# Recognizing the strand edge of an HMA domain

A cysteine sits on an exposed β-strand of the target, its backbone free to pair with a strand from another protein. The target is an HMA domain-containing protein from Eubacteriales, and its partner here is an 84-residue minibinder. All structures, and all verdicts on whether a change strengthens, weakens or maintains binding, are computed rather than measured.

Target sequence: MKAVLKVRGISNISDVNKIRRAIAENEGVVACEISRQKEEISIVYDNHSVSLDSIAISIEDLGYTVI

Starting binder: SRKKKLKKLEKLVKKFEKKVKKLLKEYGIKKYKIRRGVDEEKVRAFLYLRIEESNFSFQASFKTEGQAEEALEFAEESLKELAQ

The binder's third strand runs along the target's edge, with binder S57, Q59 and S61 making backbone hydrogen bonds to target I34, C32 and V30. Its second helix covers the target's sheet, while its second strand faces the helix bearing target I13 and R20. Each mutant is made from, and compared with, the working design, meaning the best so far.

## F58→Y, A71→W and E81→Q

Binder F58 rests on target A31, A71 grazes target V30 and A31, and E81 forms a salt bridge with target K38. The predicted outcome for engagement of the target is a large loss, and the changes are dropped. No reliable bound arrangement emerges. Crowding around target A31 is a plausible cause, though the lost charge may contribute.

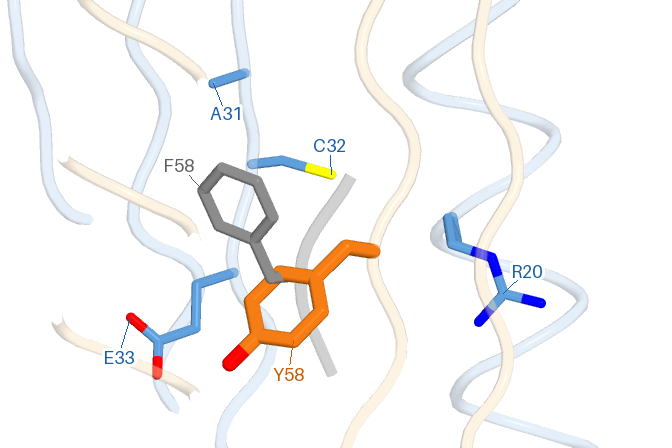
F58→Y near target A31, C32 and E33, with the old side chain gray, the new one orange and target residues blue. Throughout, dashed lines are the polar contacts of just the one model drawn; the description keeps to bonds found in a majority of the models.

## R36→Q, V38→I and S57→A

Binder R36 and V38, on the first strand, make no lasting contact, while S57 pairs with target I34. The way I see the prediction, this mutant is a non-event for binding, and it is not kept. The backbone pairing survives, and binder Q59 gains a hydrogen bond to target R20 without evident benefit.

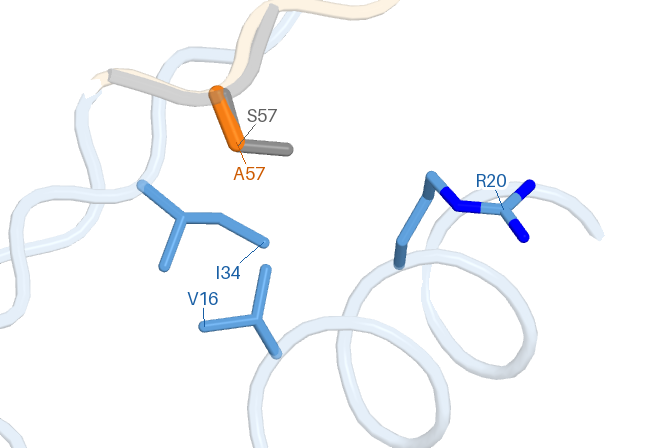
S57→A beside target V16, R20 and I34.

## Y48→F, R50→H and E77→D

On the binder's second strand, Y48 lies against target R20 and R50 against target I13; on its second helix, E77 forms a salt bridge with target K2. Think of these changes as neutral for predicted binding; the working design stands. F48 keeps its packing, so the hydroxyl seems dispensable. The shorter H50 and D77 scarcely reach their partners, suggesting that neither original contact is essential.

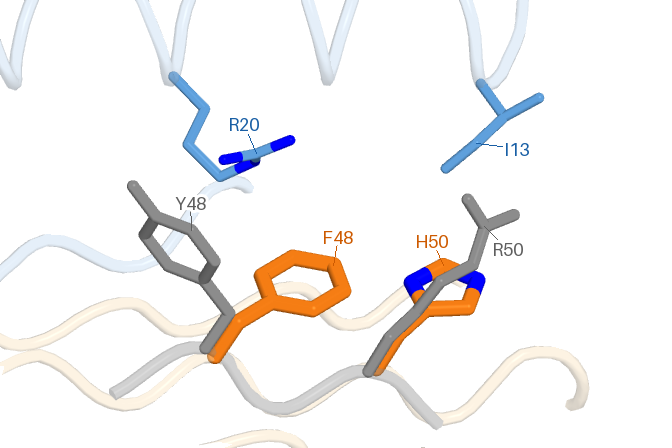
Y48→F and R50→H with target I13 and R20.

## S57→A

Binder S57 holds target I34 through its backbone. This mutant's computed binding is on par with that of the working design, which stays. Alanine makes the same bond, as expected of an interaction that needs no side chain.

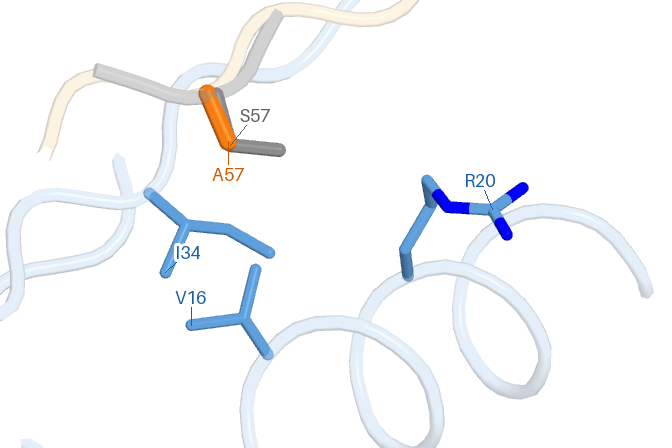
S57→A with target V16, R20 and I34.

## R50→M, S57→T and Q59→K

Binder R50 touches target I13, and S57 pairs with target I34. Binder Q59 lies against target R20 and C32 and hydrogen-bonds to the backbone of each. As for this trio, the binder ends up with far worse predicted binding, and the mutant is discarded.

M50 only brushes target I13, while T57 adds contact with target V16. K59 keeps its strand pairing but loses the bond to target R20 and the packing against target C32. A positive charge beside that arginine may be the trouble, although the change is not isolated.

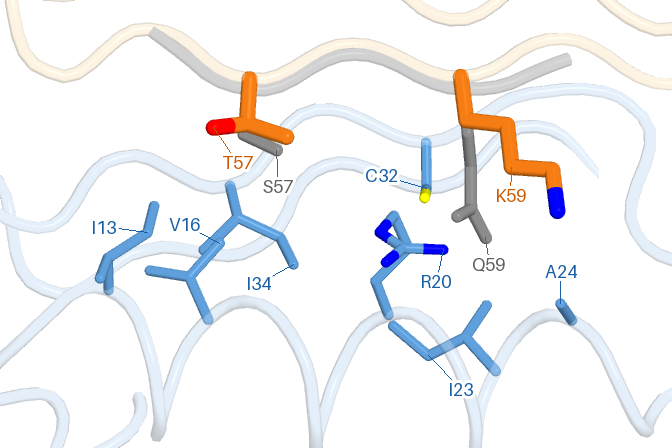
Q59→K and S57→T among target V16, R20, C32 and I34.

## R44→K

Binder R44, on the second strand, hydrogen-bonds to the backbone of target E27, a loop residue. The modelled outcome for engagement is essentially no change, and arginine stays. Lysine forms a salt bridge with the same glutamate, perhaps trading one modest polar contact for another.

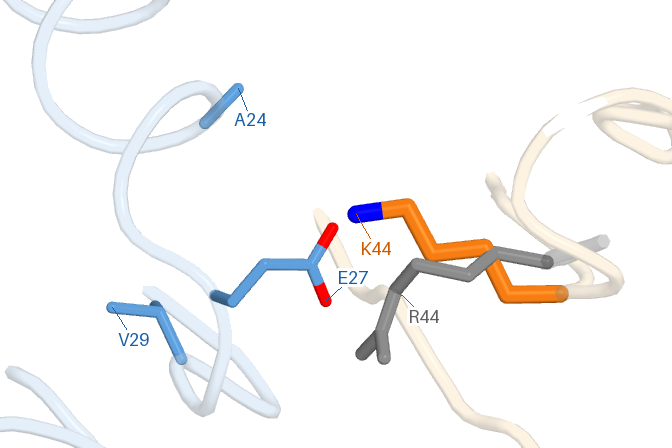
R44→K near target A24, E27 and V29.

## R44→A

This change removes the binder side chain that reaches the backbone of target E27. As I read it, predicted binding hardly moves, and alanine is not adopted. A44 has no stable contact, but binder K63 picks up a salt bridge with target E27, which may compensate.

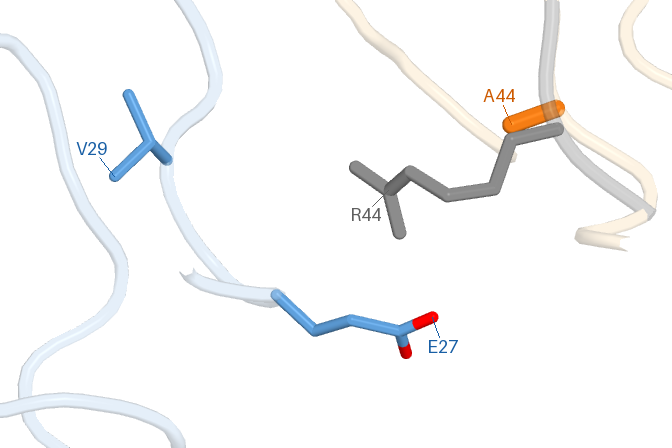
R44→A near target E27 and V29.

## R35→M, R44→W and E70→G

Binder R35 sits near the like charge of target R20, R44 bonds to target E27, and E70 leans on target V44. Think of this set as a large downgrade to predicted binding; it is rejected. W44 lies against target E27, while M35 and G70 make no persistent contact. Glycine may both remove packing and loosen the second helix, but the bulky tryptophan could share the blame.

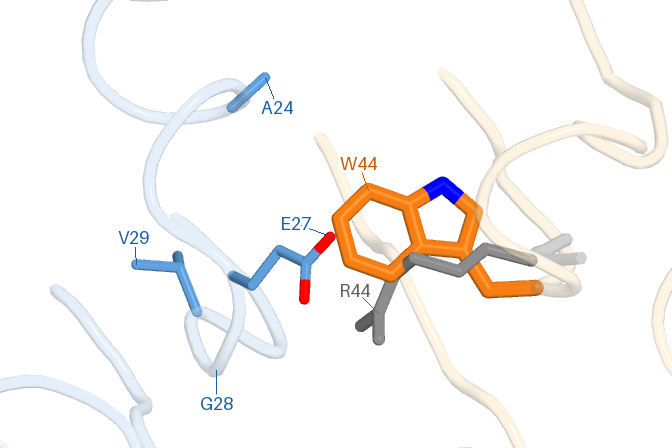
R44→W beside target A24, E27, G28 and V29.

## R44→Q

Glutamine replaces the binder arginine that bonds to target E27. The mutant's expected binding matches that of the working design, which is retained. Q44 makes no lasting contact, so the original hydrogen bond probably contributes little.

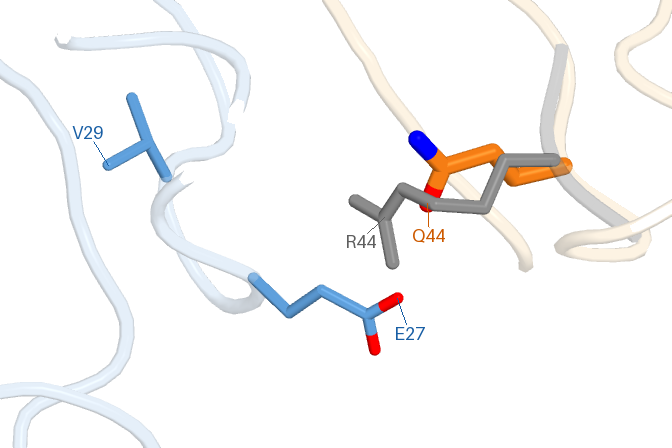
R44→Q near target E27 and V29.

## F56→V

Binder F56, on the pairing strand, rests against target E33. With F56→V, the binder ends up binding better in the model, and this mutant becomes the working design. Valine contacts both target E33 and S35, and neighbouring binder N55 gains a backbone hydrogen bond with target R36. Removing the large ring probably lets the two strands settle together.

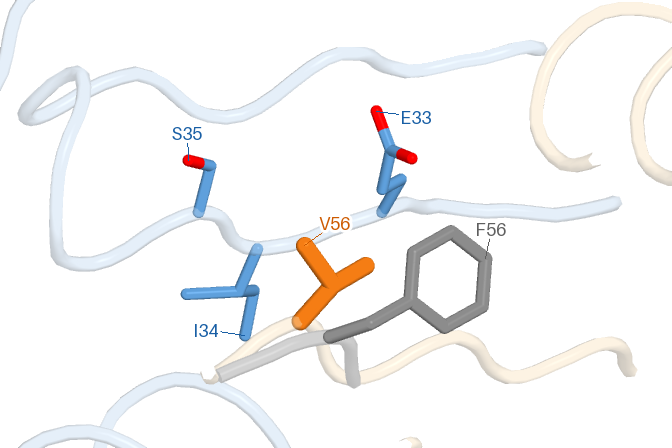
F56→V against target E33, I34 and S35.

## A60→R, E70→R and F74→L

Binder A60 lightly touches target V30 and A31, and E70 meets target V44. Binder F74 spreads over target A31, C32, E33, S42 and V44. The computed outcome for engagement is a severe loss, and none of the changes is kept. The complex cannot be placed with confidence, so contacts offer no explanation. Long, charged arginines may be hard to accommodate against this largely nonpolar patch.

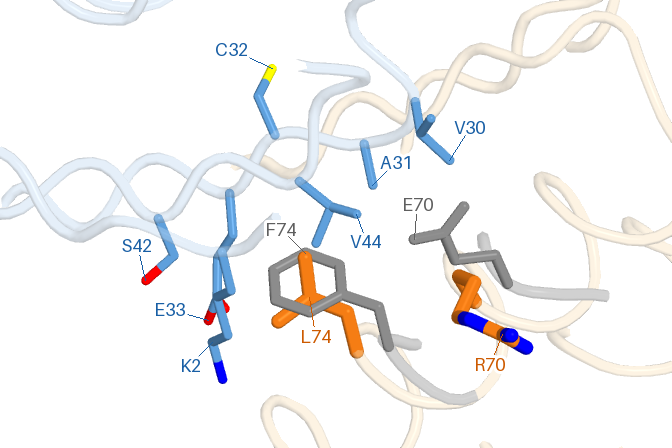
F74→L and E70→R with target V30, A31, E33, S42 and V44.

## N55→G

Binder N55 lies against target R36 and pairs with its backbone. To my eye, N55→G is a non-event for predicted binding, and asparagine stays. Glycine only skims target I34 and R36. The contacts do not explain why this costs nothing, but the backbone bond appears dispensable.

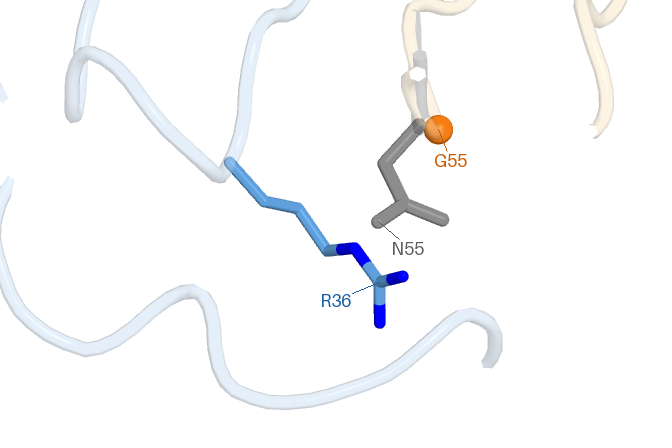
N55→G beside target R36.

## R35→D, V56→K and Q59→Y

Binder R35 is close to target R20, V56 touches target E33 and S35, and Q59 engages target R20 and C32. Think of this combination as neutral for modelled binding; it is not carried forward.

D35 removes a like-charge pairing. K56 forms a salt bridge with target E33 but approaches target K38, and binder E81 now sits near the like charge of target E33. Y59 loses the hydrogen bond to target R20, keeps the strand pairing and adds contact with target A24. Gains and penalties may cancel.

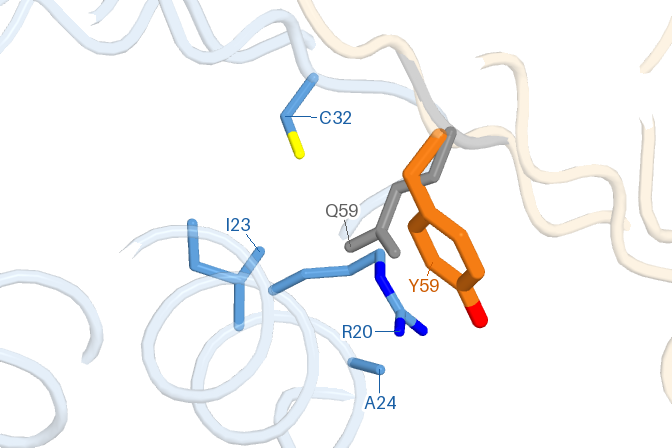
Q59→Y among target R20, I23, A24 and C32.

## R50→Q, N55→G and S57→A

Binder R50 rests on target I13, while N55 and S57 pair with target R36 and I34. This mutant's predicted binding is stronger than that of the working design, and all three changes are adopted.

Q50 grazes target I13 and V16, G55 grazes target I34, and A57 keeps its backbone bond. Binder R35 is no longer close to target R20. Less positive charge near the target's helix may help, but the contacts explain little. The changes at 55 and 57 are each neutral alone, so the gain could come from R50→Q or from the combination.

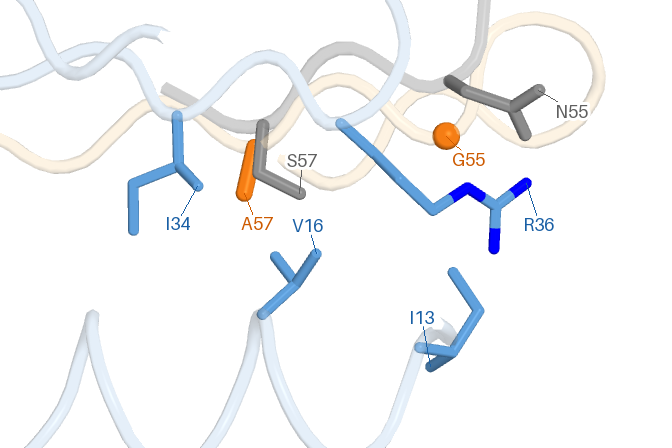
S57→A and N55→G with target I13, V16, I34 and R36.

## Q50→F, G55→F and F74→M

Binder Q50 and G55 make only glancing contacts, whereas F74 covers the sheet around target A31 and V44. As for these changes, the binder ends up with better computed binding, and the mutant becomes the working design.

F50 settles on target I13. F55 contacts target N12, I13, V16 and R36 and restores the backbone bond to that arginine. M74 exchanges contact with target E33 for target I43, and binder R35 again lies near target R20. Burial of nonpolar surface by the two new rings is a likely reason, though no single change can be credited.

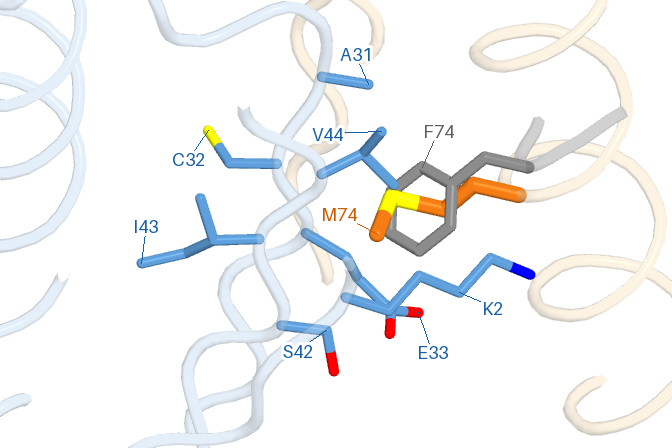
F74→M over target A31, C32, S42, I43 and V44.

## F55→G, V56→D and M74→L

Binder F55 spans target N12, I13, V16 and R36, V56 touches target E33 and S35, and M74 covers the sheet. The predicted outcome for engagement is no appreciable change, so the working design stands.

G55 gives up most of the ring's contacts. D56 approaches the like charge of target E33 but hydrogen-bonds to the backbone of target R36. L74 still covers the sheet, and binder S78 touches target E33 instead of hydrogen-bonding to it. Either the new contacts offset the losses, or F55 matters less than its footprint suggests.

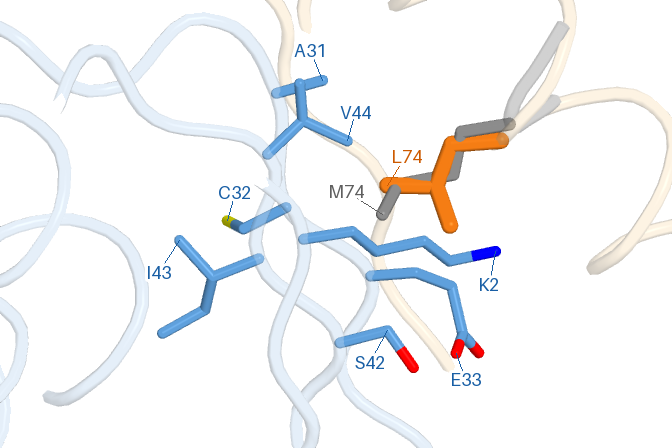
M74→L over target A31, C32, E33, S42 and V44.

## M74→H

Binder M74 lies across target A31, C32, S42, I43 and V44. The histidine mutant's modelled binding is level with that of the working design, so methionine remains. H74 loses target I43 but keeps the other contacts and hydrogen-bonds to target S42. Covering this patch seems to matter more than the exact chemistry.

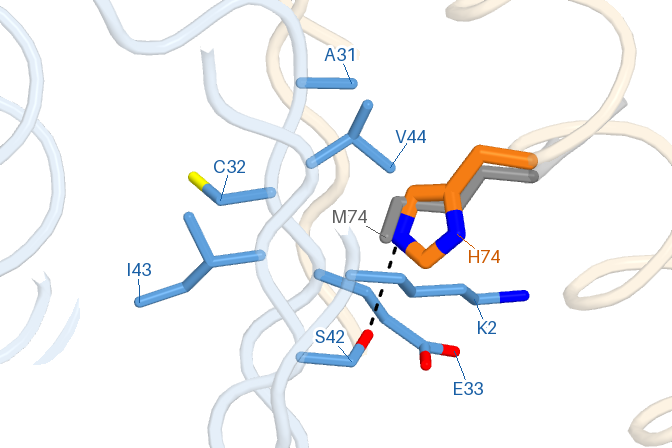
M74→H over target A31, C32, S42 and V44.

## The design with R50→F, N55→F, F56→V, S57→A and F74→M

The best design of the series carries these five changes. Its predicted binding is far better than that of the starting binder, and its interface is modelled with confidence.

Final binder: SRKKKLKKLEKLVKKFEKKVKKLLKEYGIKKYKIRRGVDEEKVRAFLYLFIEESFVAFQASFKTEGQAEEALEMAEESLKELAQ

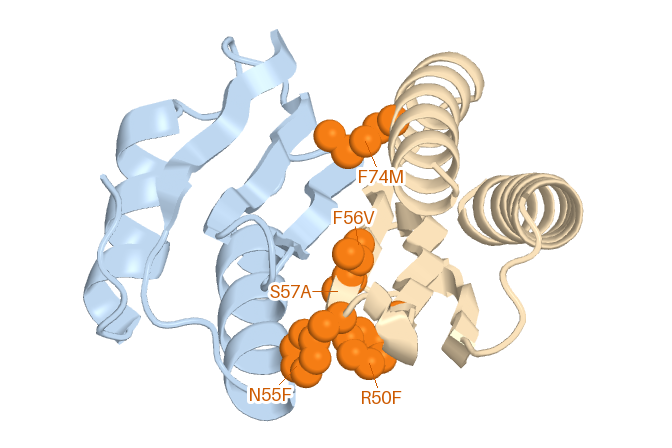
The whole final complex, with the target pale blue, the binder pale orange and side chains that differ from the start as orange spheres.

## What this target wants

The predictions favor a binder strand whose positions 55, 57, 59 and 61 pair with the backbone of target R36, I34, C32 and V30. Alanine suffices at binder 57. Valine is preferred to phenylalanine at 56, the only gain traced to a single change. Glutamine suits 59, beside target R20, and tyrosine is tolerated there in combination.

On one flank, the favored design sets phenylalanines at binder 50 and 55 around target I13, and an aromatic ring at 48 against target R20. On the other, binder F58 and a sizeable side chain at 74 cover the sheet; methionine, histidine and, in combination, leucine serve comparably. Binder 44 accepts lysine, alanine or glutamine, and the salt bridge from 77 appears optional.

The predicted large losses all involve several changes at once, so their warnings are tentative. They argue against extra bulk at binder 58 and 71, arginine at 60 or 70, glycine at 70, and lysine at 59 next to target R20.